Designing a nanobody against a Tat pathway signal sequence domain protein

The nanobody covers a surface built mostly from strands and loops, where hydrophobic side chains lie beside a stretch rich in glycine, alanine and proline. The target is a Tat pathway signal sequence domain protein from Acetobacteraceae. Every structure and outcome here is computed, and none has been confirmed by experiment.

Target: MSRLPPLTGLAVALAVALGLNPAAAQQAQFCDGSLVANSAYTNLVPGARGGAQVEYHVLFQNRHAGGQRLGVRVLDITPIGKISFARVQPGFTLTAGSQAKLIMATIQIPSPGAGAPGPAQFLQALKLECRLL

Starting nanobody: QVQLVESGGGLVQAGGSLRLSCAASGYNFSILSTGWFRQAPGKEREGVAAMNDFNGNTLYADSVKGRFTISRDKGKNTVYLQMDSLKPEDTATYYCAALVEYPSGWTTLQWGQGTQVTVSS

Modelled complex:
């Protein structure tokens, strides 16, 4: 068992061991690392009725080590507070090594001051299932 | 707490132009997305333009495409709506809205107080 490097290296090594990537704090991994969300962001949607609509966009990459195509199914989005998601993406496929930017869900925010999850919280709430195709 | 303040509204004749401003102020926040909304008397509020503050992508309602332009000054936390070729139908209270993220990772939808735009024929 090798010893960890000096304090600076220890801090980086500890972050990696806890699944924290200093340069990729906004990233998330799914399906044992075979599917990676490289970025996520939110958009306000113009023309929405009554209030504001927010879209959650995610850039996924298929990083399956064996080079296989993935079939991805959205099992759930864990509720955050009283937020209900709509137009949830039911699933998608992604060829080996490729990326796709998808609108994964929307929410309707009916009133001023109402809250919503940020992109990082949204990624943590996604529950996905991957199948090799 | 973040506050959004609109300015630049007023009375203008049809075919004229106005530039609205939305300044954000507060402590320890990030703006994720900004939008302009409007509400005419007796109508529901509608989205007019939006900008993703991460990559600058913009979206417009069909009724304003080619006439309105959303832009920002990143250094001043200020978003603009340039409104050209104004029509009486554009008469409304215009609201700035932003998705604001705090260190907790939670976001809120913040709204400004609104600024009146009146376009006379």

Numbering runs sequentially along each chain, without an antibody numbering scheme. Mutations are always in the binder, and each design is made from and compared with the current lead, initially the starting nanobody.

Design 1 makes A97L, L99S, G105Y and L109M in CDR3. L99 packs against target L44 and V54, and L109 against target I109, while A97 and G105 make only glancing contact. What do these mutations do to target engagement?

Prediction: Probably much weaker engagement, with no reliable pose. Lost hydrophobic contact or added bulk could be responsible, but the four effects cannot be separated.

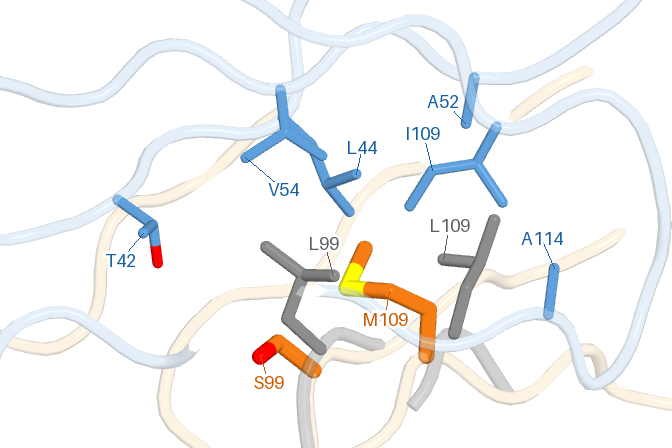
L109M and L99S, overlaid on the earlier pose near target L44, V54 and I109, with old side chains gray, new ones orange and target residues blue. Here and below, any dashes link polar atoms that lie close in one sampled model; the text follows the consensus of the predictions, so the two can differ.

Design 2 makes T108S in CDR3, where threonine only brushes target G113, A114 and G115. Does it bind less well than the current lead?

Prediction: No, about as well. Serine brushes the same residues, so the missing methyl group seems to contribute little.

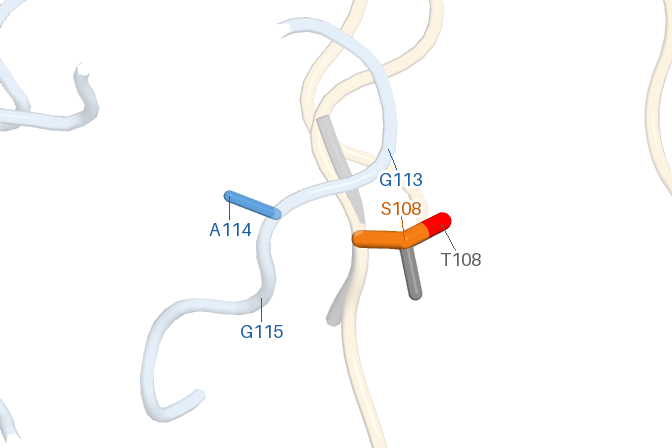
T108S beside target G113, A114 and G115.

Design 3 combines L32F and T34Y in CDR1 with L99E and W106T in CDR3. L32 rests on target P119, T34 grazes target L44, L99 meets target L44 and V54, and W106 spans target I80, G115 to P117 and Q121. What's the verdict?

Prediction: Strongly unfavourable, and no dependable pose emerges. Placing a charge against hydrophobic residues and removing a broad aromatic ring are both plausible causes.

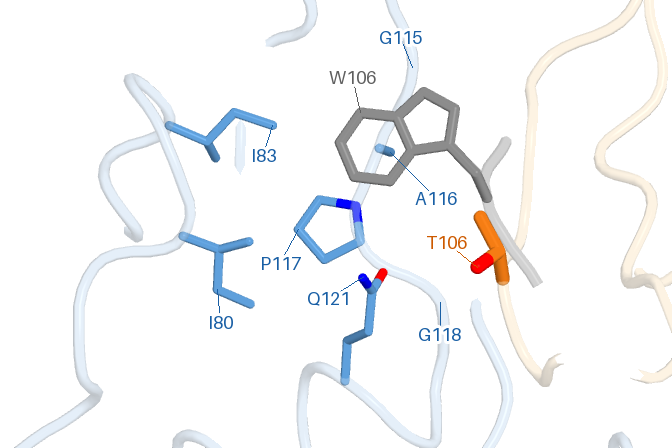
W106T near target I80, G115 to G118 and Q121.

Design 4 makes L99G alone, removing the side chain that lies against target L44 and V54. Would this strengthen the grip?

Prediction: No, it weakens the grip greatly, leaving the pose uncertain. Glycine offers no hydrophobic packing and makes the backbone more flexible. Losing this leucine could also account for designs 1 and 3.

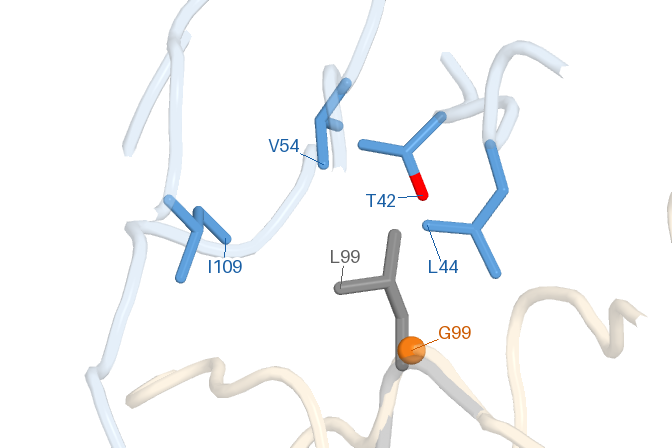
L99G, overlaid on the earlier pose near target L44 and V54.

Design 5 makes S33K in CDR1, where serine hydrogen-bonds to the backbone of target L44. Would it be preferred over the current lead?

Prediction: No; neither binds clearly better. Lysine packs on target T42 and bonds to its backbone, while binder N52 loses its own bond there. The gains and losses may cancel.

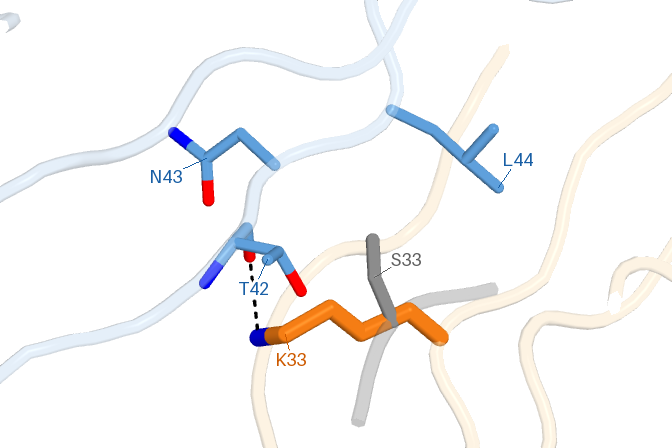
S33K beside target T42, N43 and L44.

Design 6 makes T107I in CDR3. Threonine bonds to the backbone of target A116 through both its main chain and its side chain. What is the consequence for engagement?

Prediction: Probably stronger engagement, and this becomes the current lead. Isoleucine keeps the main-chain bond and packs on target A116 and P117, while binder S104 gains a bond to target Q121. Nonpolar contact apparently suits this alanine and proline surface better than a hydroxyl does.

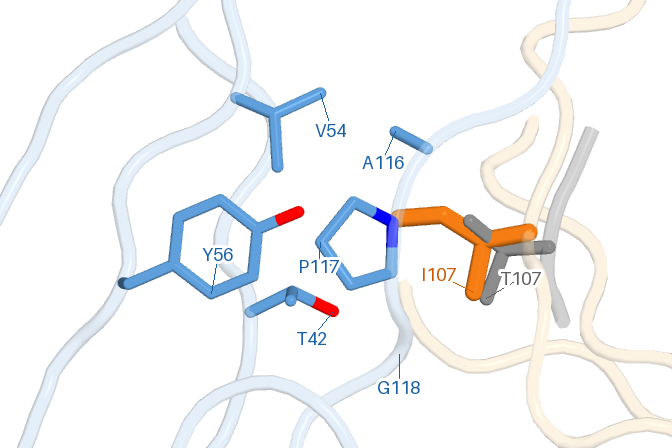
T107I near target A116, P117 and G118.

Design 7 makes I107V, shortening the side chain that covers target A116 and P117. Does it bind less well than the current lead?

Prediction: Yes, far less well. Valine keeps its contacts with target A116 but no longer reaches P117, and binder L32 leaves target P119. Reach seems to matter, although the drop is surprisingly large for one carbon.

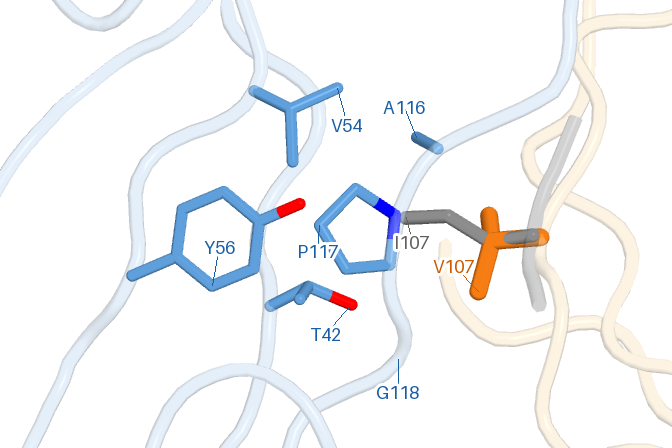
I107V near target A116 and P117.

Design 8 makes N55R in CDR2, where asparagine hardly reaches target Y41. What's the verdict?

Prediction: Neutral, with binding essentially unchanged. Arginine does pack on target Y41, so a new contact alone need not bring a gain.

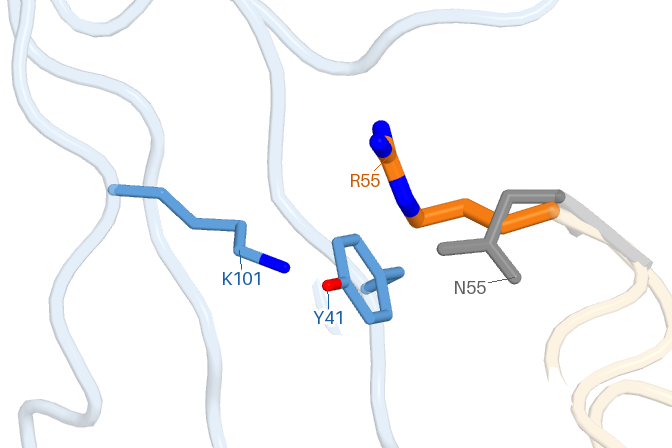
N55R with target Y41 and K101.

Design 9 makes N55Y at the same position on the edge of target Y41. Would this strengthen the grip?

Prediction: Yes, and it becomes the current lead. Tyrosine packs on target Y41 in place of binder N52 and F54, and binder S33 settles against target N43 and L44. A rigid ring may partner Y41 better than flexible arginine does.

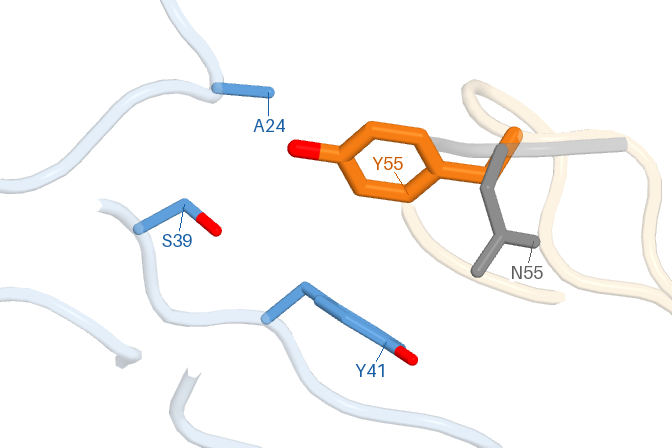
N55Y with target A24, S39 and Y41.

Design 10 combines Y55N, S104T, I107T and T108S. Y55 lies on target Y41, S104 bonds to target Q121, I107 covers target A116 to G118, and T108 skims target A114 and G115. Would it be preferred?

Prediction: No, the current lead binds far better. Positions 104 and 108 keep similar contacts, but 55 and 107 lose their packing. Undoing both earlier gains is the likely cause.

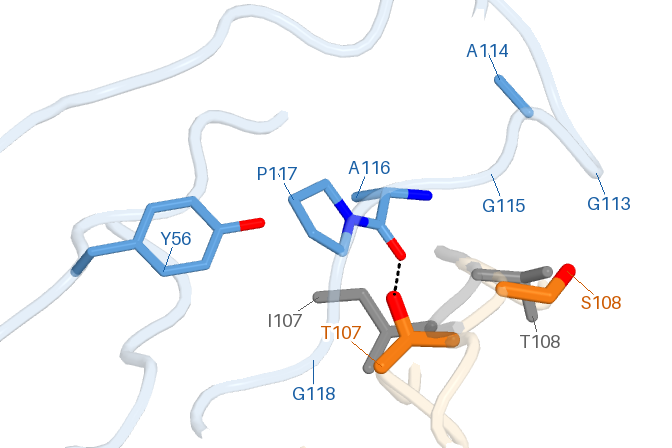
I107T and T108S along target G113 to G118.

Design 11 combines L32Y, S33K, N52L and T108D. L32 touches target P119, S33 and CDR2's N52 bond along target T42 to L44, and T108 has little contact. What happens to engagement?

Prediction: Probably much weaker engagement, with no trustworthy pose. Leucine cannot reproduce the side-chain hydrogen bonds of N52, which may contribute. S33K was tolerated alone in an earlier lead.

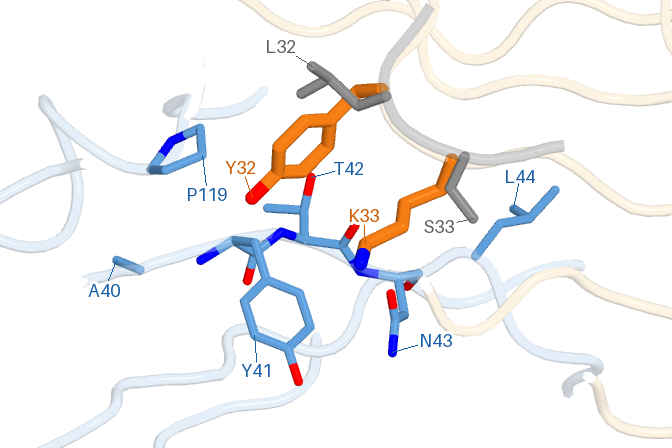
S33K and L32Y, overlaid on the earlier pose near target T42 to L44 and P119.

Design 12 combines S33T, T34N, G35N and N57R. S33 packs on target N43 and L44 and bonds to the L44 backbone, while the other three only graze these residues. Does it bind less well?

Prediction: Yes, less well. N35 gains contact with target L44, but T33 loses the hydrogen bond and R57 sits near target K101. The lost bond and repulsion between positive charges may both count.

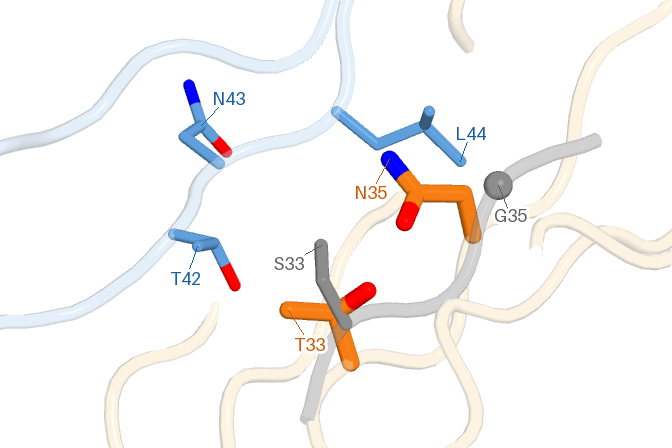
S33T and G35N beside target T42, N43 and L44.

Design 13 makes A97V, W106S, I107F and L109F. A97 grazes target L44, W106 covers target I80, I83 and G115 to P117, I107 covers target A116 to G118, and L109 meets target A52 and I109. What's the verdict?

Prediction: Unfavourable, with weaker binding. Valine and both phenylalanines pack against the target, but S106 scarcely touches it. Their contacts may not make up for the missing tryptophan.

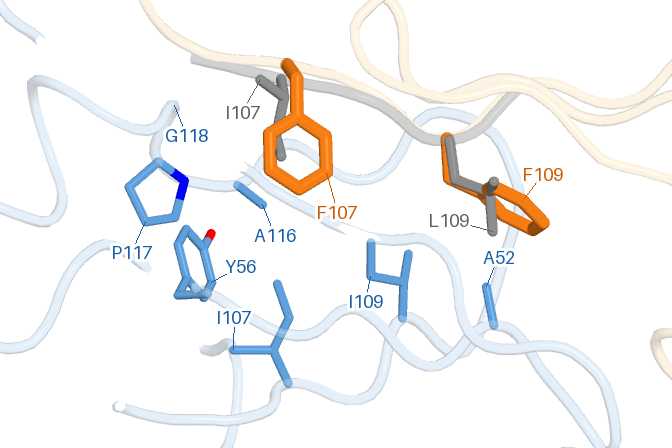
I107F and L109F near target A52, Y56, I109 and A116 to G118.

Design 14 combines N52Q, L59I, I107S and L109E. N52 bonds to target T42 and N43, L59 brushes target V45 and P46, I107 lies along target A116 to G118, and L109 packs on target A52 and I109. Would these strengthen the grip?

Prediction: No, they weaken it greatly, and no convincing pose remains. Polar replacements at two hydrophobic contacts are a likely cause, though neither is isolated.

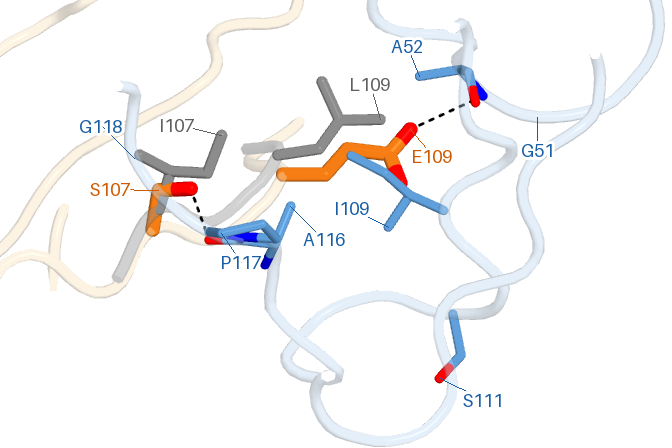
I107S and L109E near target A52, I109 and A116 to G118.

Design 15 makes F54M in CDR2, where phenylalanine packs on target N21 and A24. Would it be preferred?

Prediction: No; neither binds noticeably better. Methionine finds no lasting contact, suggesting that the ring's contacts are dispensable.

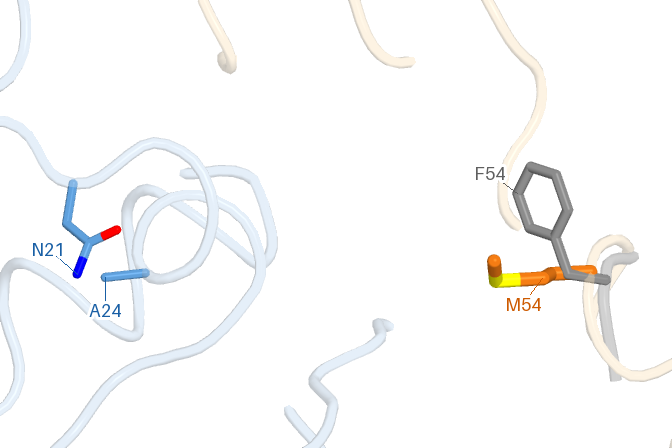
F54M with target N21 and A24.

Design 16 makes F54R, putting a charge in place of that same ring on target N21 and A24. What is the consequence for engagement?

Prediction: Probably no change. Arginine also lacks a stable partner, again suggesting that this patch adds little.

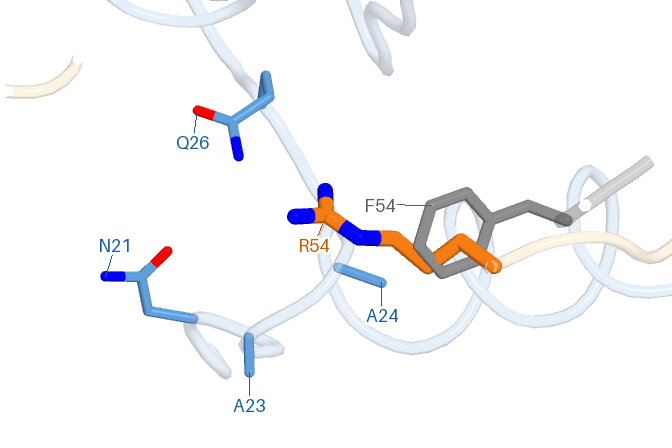
F54R with target N21, A23, A24 and Q26.

Design 17 combines S33N, T34A, F54Y and Y55D. S33 contacts target N43 and L44, T34 grazes target L44, F54 rests on target N21 and A24, and Y55 on target Y41. Does it bind less well?

Prediction: No, it binds better and becomes the current lead. N33 bonds to target T42 and packs along T42 to L44. Y54 bonds to target S39 and takes over the packing on target Y41, while D55 has no steady contact and A34 has little. The new polar contacts may help, but the gain belongs to the four mutations together.

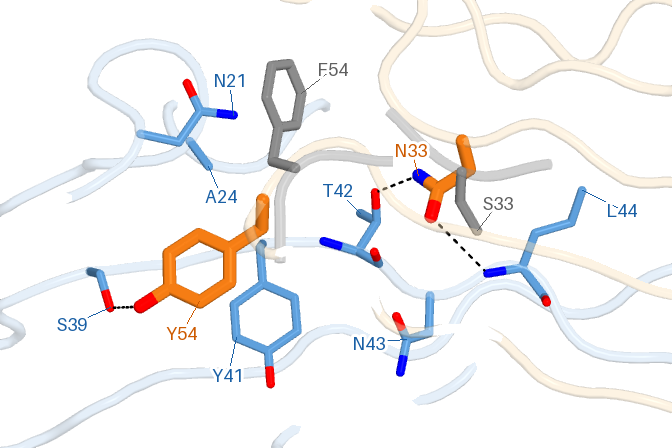
S33N and F54Y near target S39 and Y41 to L44.

Design 18 makes I107K, where isoleucine packs along target A116 to G118. What's the verdict?

Prediction: Strongly unfavourable, with much weaker binding. The main-chain bond to target A116 survives, but the packing disappears and binder L32 loses target P119. A flexible, charged side chain seems poorly suited to this nonpolar surface.

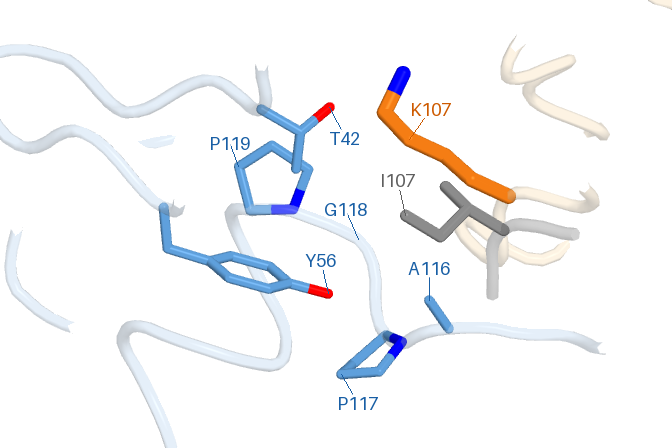
I107K near target A116 to P119.

Design 17 is the best overall, with a confidently modelled interface and far better predicted binding than the start. Its net mutations are S33N, T34A, F54Y, N55D and T107I.

Final nanobody: QVQLVESGGGLVQAGGSLRLSCAASGYNFSILNAGWFRQAPGKEREGVAAMNDYDGNTLYADSVKGRFTISRDKGKNTVYLQMDSLKPEDTATYYCAALVEYPSGWITLQWGQGTQVTVSS

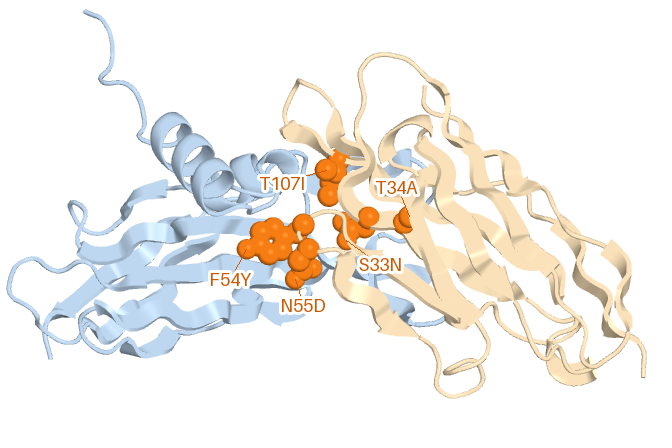
The final complex, with the target pale blue, the binder pale orange and side chains that differ from the start as orange spheres.

The predictions favor a hydrophobic CDR3. Single mutations give the clearest support to binder L99 against target L44 and V54, and to binder I107 along target A116 to G118, where it also forms a backbone hydrogen bond. Binder W106 over target I80 and G115 to P117, and L109 against target I109, also look worth keeping, though they were changed only in combinations.

Along target S39 to N43, the predictions favor hydrogen-bonding side chains such as binder N33 and N52, with a tyrosine at 54 or 55 to cover target Y41. They argue against stripping the side chain from 99, against shorter or charged residues at 107 and, more tentatively, against a positive charge near target K101.